Side-chain variation in a minibinder against a bacterial acetyltransferase

The target was the bacterial [ribosomal protein uS5]-alanine N-acetyltransferase: MTFPTAGIRTARLLLLPAQPSHACALQAYLRENRDYLQAWEPSRDEAFFELDTITERLETMADKTASGEALHLLLFSQDKIVGACNFSNVVRGAFQACHLGYALAESAQGQGLMHEALKAAIAHVFDEMQLHRIMANYRPENERSARLLARLGFEREGEARAYLKINGVWADHVLTALINPKDS

The starting design was a 91-residue minibinder: SEAERAAEEALAAFRRLDASVGDKEAYREARREFMRALRRLIELLAAEGKDTSALHRFRAYVGERGPDYFTPLSGEISEENLRELIEEALR

Here is the predicted structure of the unmutated complex.
């Protein structure tokens, strides 16, 4: 099943599938949070923040969501993007799993917003997309992600050495997963 | 039909994209034109209630190449594959 075009409302957020029409709002979010997010994500050149590049990324994200290969959600508080939840690398067959990445604006931290968003998004992934397993990985020093994923029921499965290149260094990550309760 | 004309335009745009490989500016422009042409076809087919997921997947493959203007198109990104997907969707 495809994600509702009107999105999913939570108590404080609207979760919308990423679309090219969101380019200006996404640009604002990325620019406002550039320094904050740099500590946790691969480095970006200046072209990454240009409107044309952002529009092309949104087109691909929208295509992948429409094909069922991903679910790319933008988190709106009123008319402003405050974060994103990205379920990517959807593989069917015997696997029935995907990877979860997420980010939240610095100003939106500490208010339970990502937990609120992921609770709704994960329910959709399990109930409507019928996936079996969601994998989420985080850097060991990222205490907010560790606590958030634990609250959502993710369980640690191990460590991936030199998992991602962040700020010029290959960083280890903690590996976690959440199994669909229907299947456990 | 309108969908059949859009299909011919998408295939022509793909051939221009393929021919542009090796030239950074020509590839960038041809890629933009192809992505627009295929989106137009997808929209027409969706309005007719057709399953467009495979064409969205093809479009995503091209999108994922990003700025790689010099590697030859291959694998899933081929005129033969696009033609088959279009013919299937038009049925």
């Amino acid at each position: 099943m495809t994600f509702p075009t009107a999105g999913i409302r939570t108590a404080r957020l609207l979760l919308l599938p990423a679309q090219p029409s969101h380019a200006c709002a996404l640009q604002a979010y990325l620019r406002e949070n550039r320094d904050y997010l740099q500590a946790w994500e691969p480095s970006r050149d200046e072209a990454f923040f240009e409107l044309d590049t952002i529009t092309e990324r949104l087109e691909t994200m929208a295509d992948k969501t429409a094909s069922g290969e991903a679910l790319h959600l933008l988190l709106f508080s009123q008319d402003k993007i405050v974060g994103a939840c990205n379920f990517s690398n959807v593989v069917r067959g015997a696997f029935q799993a995907c990877h979860l990445g997420y980010a939240l604006a610095e100003s939106a931290q500490g208010q339970g917003l990502m937990h609120e968003a992921l609770k709704a998004a994960i329910a959709h992934v399990f109930d409507e997309m019928q996936l079996h397993r969601i994998m989420a990985n985080y850097r060991p020093e990222n205490e907010r992600s560790a606590r958030l994923l634990a609250r959502l029921g993710f369980e640690r499965e191990g460590e991936a050495r030199a998992y991602l290149k962040i700020n010029g260094v290959w960083a280890d990550h903690v590996l976690t997963a959440l199994i669909n309760p229907k299947d456990s | 039909s309108e969908a059949e004309r859009a299909a011919e335009e998408a295939l022509a745009a793909f051939r221009r994209l393929d021919a542009s490989v090796g030239d950074k500016e020509a590839y960038r422009e041809a890629r933009r034109e192809f992505m627009r042409a295929l989106r137009r076809l997808i929209e027409l087919l969706a309005a007719e209630g057709k399953d467009t997921s495979a064409l969205h997947r093809f479009r995503a493959y091209v999108g994922e190449r990003g700025p790689d203007y010099f590697t030859p198109l291959s694998g899933e990104i081929s005129e033969e594959n696009l033609r088959e997907l279009i013919e299937e969707a038009l049925r």

The site was a largely polar, acidic patch comprising the target's helical residues Glu56, Glu59, Thr60, Asp63, Lys64, Ala66 and Ser67, with Glu69 in a loop. The binder faced it mainly with helix 3, and helix 2 also made contact. All structures and binding outcomes described here were computed, not measured. Each variant was made from and compared with the best design so far, called the working design.

In the first round, R31H was placed far below the starting design in predicted binding. Binder Arg31, on helix 2, had formed a salt bridge with target Glu56, and with histidine no reliable complex emerged. Being shorter and mostly uncharged, histidine probably could not maintain the ion pair.

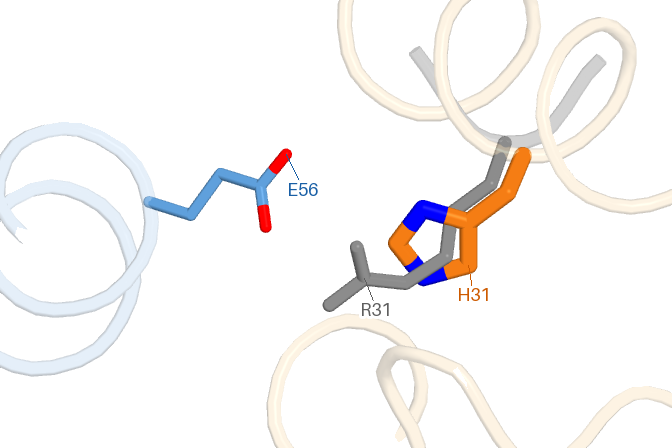
R31H beside target Glu56, with the old side chain in gray, the new one in orange and the target residue in blue. Here and below, any dashes link polar atoms that lie close in one sampled model; the text follows the consensus of the predictions, so the two can differ.

S53T+R59Y was predicted to make the binder hold much less tightly. Binder Ser53 had rested against target Ser67, while binder Arg59 paired with target Glu59 and Asp63. The variant could not be placed with confidence. Losing a positive charge among these carboxylates seemed the likelier cause, although the mutations were not tested separately.

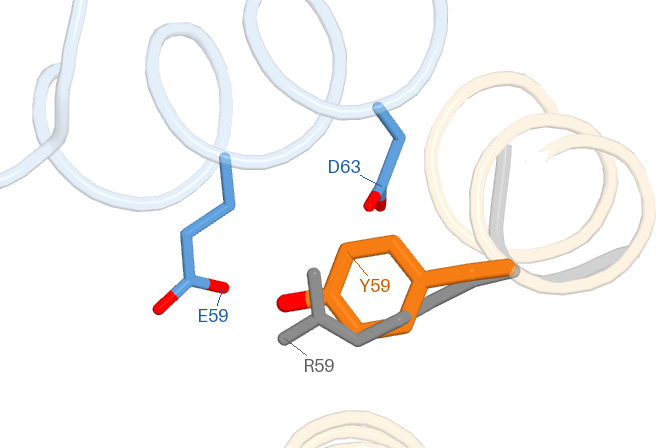
R59Y laid onto the earlier design's pose, with target Glu59 and Asp63.

The R57M variant was expected to bind far worse. Binder Arg57 had lain against target Glu69 and formed a salt bridge with it. Methionine kept much of the length but offered the carboxylate neither a charge nor a hydrogen-bond donor, which may explain why no convincing binding mode appeared.

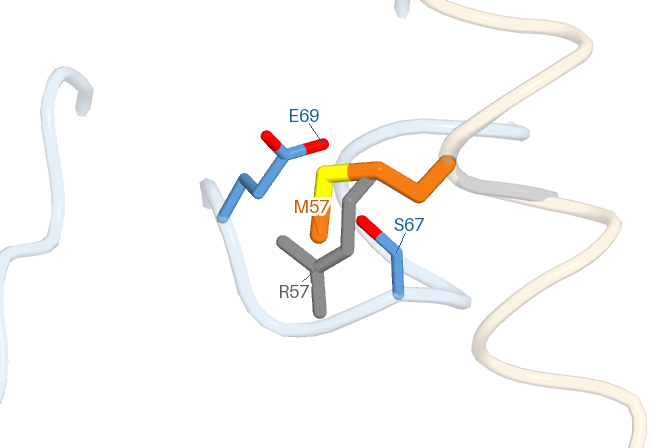
R57M laid onto the earlier design's pose, with target Ser67 and Glu69.

The outcome of R57S was a large gain in predicted binding. Serine replaced the arginine's packing and salt bridge with a hydrogen bond to the same target residue, Glu69. A short hydroxyl side chain may have satisfied the carboxylate without the cost of fitting and immobilizing a long, flexible one. R57S entered the working design.

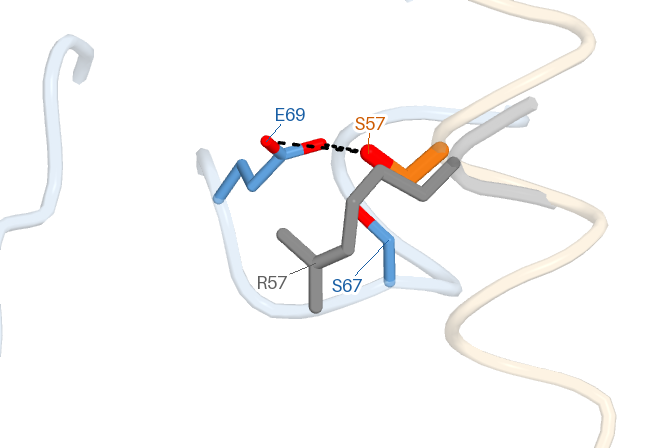
R57S with target Ser67 and Glu69.

H56R+S57Q appeared to hurt modelled binding severely. Binder His56 had hydrogen-bonded to target Asp63 while nestling against Asp63, Ala66 and Ser67, and binder Ser57 had engaged target Glu69. No dependable complex was obtained. Both replacements were polar but longer, suggesting a problem of fit that this round could not assign to either.

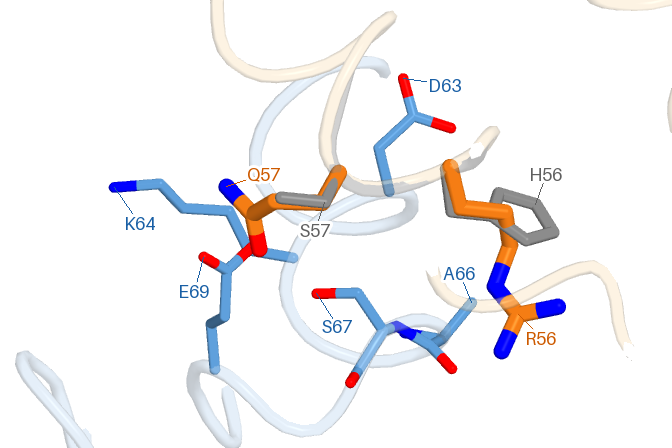
H56R+S57Q laid onto the earlier design's pose, with target Asp63, Lys64, Ala66, Ser67 and Glu69.

The calculations placed S57L far below the working design. Leucine removed the hydroxyl that had bonded to target Glu69, and the binder's placement became uncertain. Together with the methionine result, this suggested that a nonpolar side chain was a poor neighbor for that carboxylate.

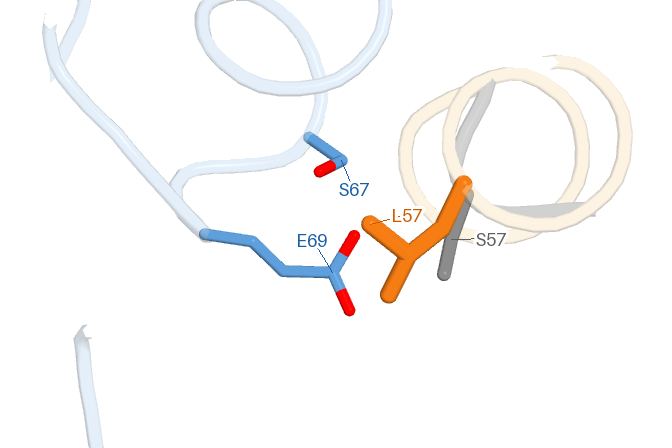
S57L laid onto the earlier design's pose, with target Ser67 and Glu69.

S53R was predicted to make the binder stick more tightly. Arginine lay against target Ser67 just as serine had, so the contacts did not explain the gain. Added positive charge near an acidic surface may have helped. The working design now carried S53R+R57S.

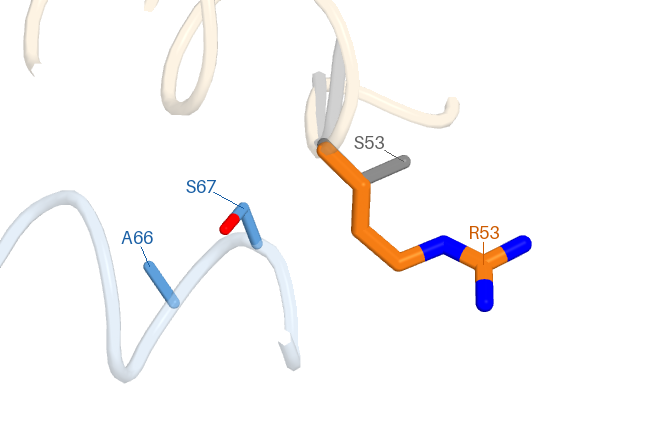
S53R with target Ala66 and Ser67.

The R31E+R39G variant was computed to bind far worse. In the working design, binder Arg31 and Arg39 formed salt bridges with target Glu56 and Glu59, respectively, whereas the variant had no well-defined bound position. Glutamate could have repelled Glu56, and glycine removed a charge and may have loosened helix 2. Their shares in the loss remained unknown.

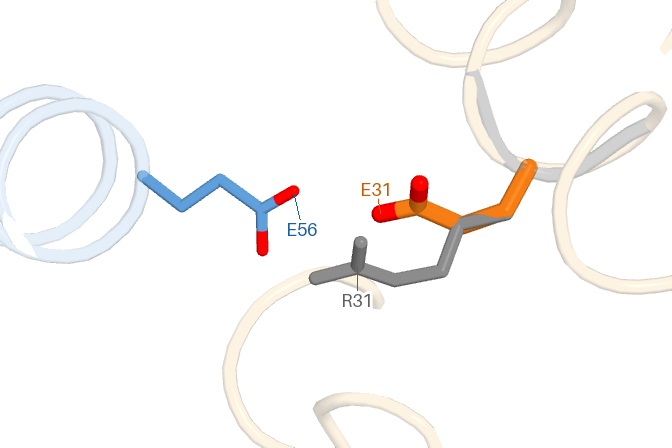
R31E laid onto the earlier design's pose, with target Glu56.

H56R, now tried alone, seemed to damage predicted binding badly. With the binder's histidine gone from its seat against target Asp63, Ala66 and Ser67, no trustworthy complex was found. Arginine could in principle pair with aspartate, so the compact ring probably mattered more than charge. This mutation was enough to account for the H56R+S57Q result, leaving the effect of glutamine unresolved.

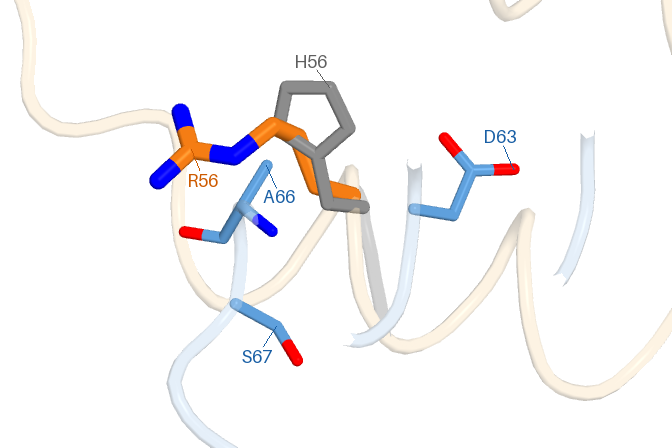
H56R laid onto the earlier design's pose, with target Asp63, Ala66 and Ser67.

The outcome of Y61K+F70K was a gain in computed binding. Binder position 61 only grazed target Glu69 before and after, and position 70, in a loop, made no lasting target contact. Binder Ala60 also lost its packing against target Lys64. These contacts did not account for the improvement, though exchanging aromatic residues for lysines may have increased long-range attraction to the acidic site. Both mutations were carried forward, with neither credited alone.

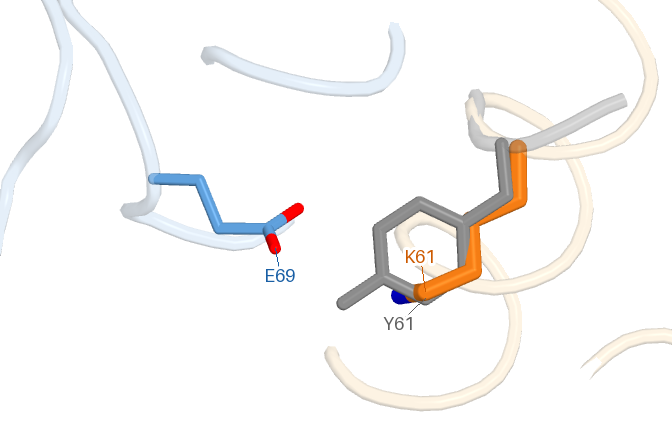
Y61K with target Glu69.

A60Y fell far below the working design in predicted binding. Binder Ala60 had only brushed target Thr60, Asp63 and Lys64. Tyrosine pressed against Asp63, Lys64 and Glu69 and hydrogen-bonded to Glu69. Despite this fuller contact, the ring may have crowded the interface or shielded charged groups from water.

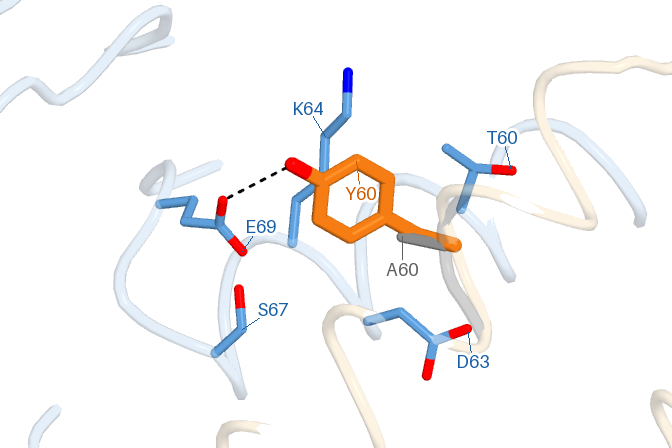
A60Y with target Thr60, Asp63, Lys64, Ser67 and Glu69.

H56I was expected to loosen the binder's hold greatly. Isoleucine could not reproduce the histidine's hydrogen bond to target Asp63, and its branched shape probably sat less well against Ala66 and Ser67. As with arginine at this position, the bound arrangement was left in doubt.

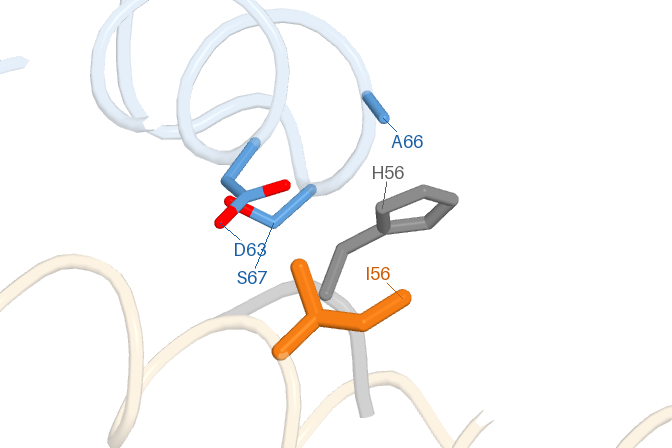
H56I laid onto the earlier design's pose, with target Asp63, Ala66 and Ser67.

The R53K variant was predicted to bind about as well as the working design. Lysine preserved the contact with target Ser67, suggesting that a long, positive side chain sufficed and that the guanidinium group was not specifically needed. The binder kept Arg53.

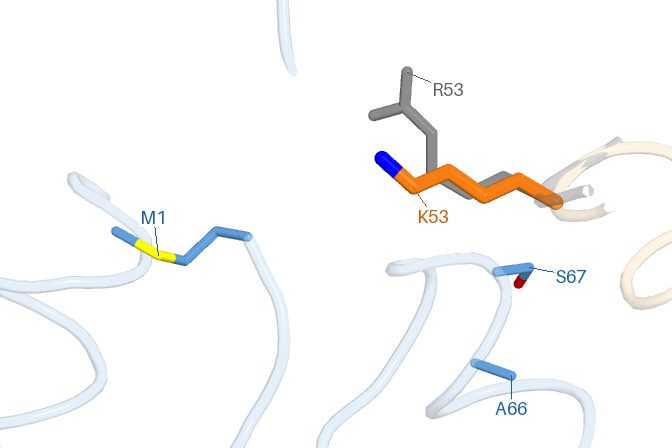
R53K with target Met1, Ala66 and Ser67.

L90M brought no real change in modelled binding. Neither side chain at this position in binder helix 4 made persistent contact with the target. Binder Ala60 regained its packing against target Lys64 without evident benefit, and Leu90 was retained.

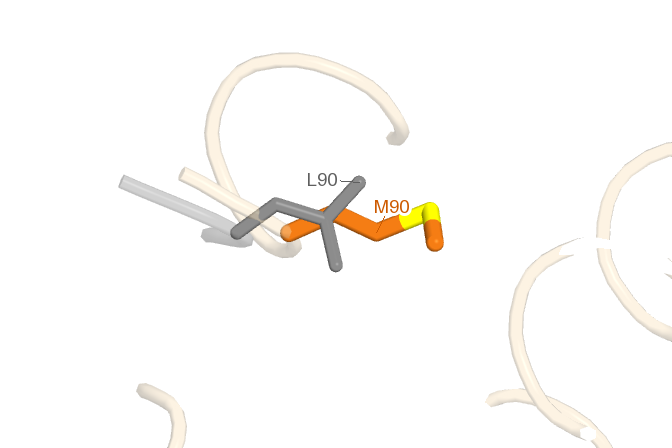
L90M, with no target residue close enough to be drawn.

A60L appeared to weaken predicted binding sharply. Where alanine had lightly touched target Thr60, Asp63 and Lys64, leucine gave no credible bound structure. Taken with the tyrosine result, this implied that the position tolerated little bulk, and alanine stayed.

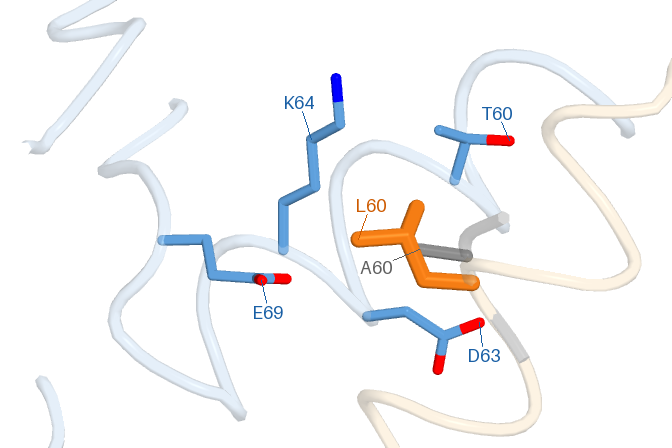
A60L laid onto the earlier design's pose, with target Thr60, Asp63, Lys64 and Glu69.

The best design overall carried S53R+R57S+Y61K+F70K. It ranked far above the start in predicted binding, and its interface was modelled with confidence. Its sequence was: SEAERAAEEALAAFRRLDASVGDKEAYREARREFMRALRRLIELLAAEGKDTRALHSFRAKVGERGPDYKTPLSGEISEENLRELIEEALR

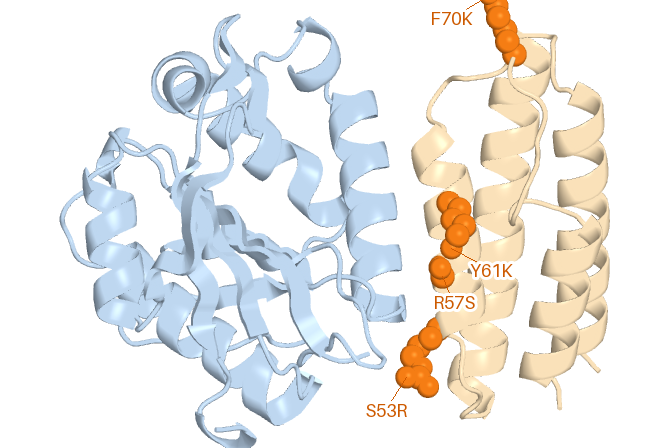
The whole final complex, with the target in pale blue, the binder in pale orange and the side chains that differ from the start as orange spheres.

Against this target, the predictions favored a polar binder face with well-placed positive charges. Binder Arg31 paired with target Glu56, and binder Arg59 with target Glu59 and Asp63. Binder Glu64, which was never varied, paired with target Lys64 and rested against Thr60. The preferred binder residues nearby were histidine at 56 to fit target Asp63, Ala66 and Ser67, a small serine at 57 to hydrogen-bond to target Glu69, and arginine or lysine at 53 beside target Ser67. Lysines at binder positions 61 and 70 were favored as a pair. The predictions disfavored variants that gave up the arginines facing target Glu56, Glu59 and Asp63, replaced the binder's His56, put a nonpolar side chain at 57 or added bulk at 60.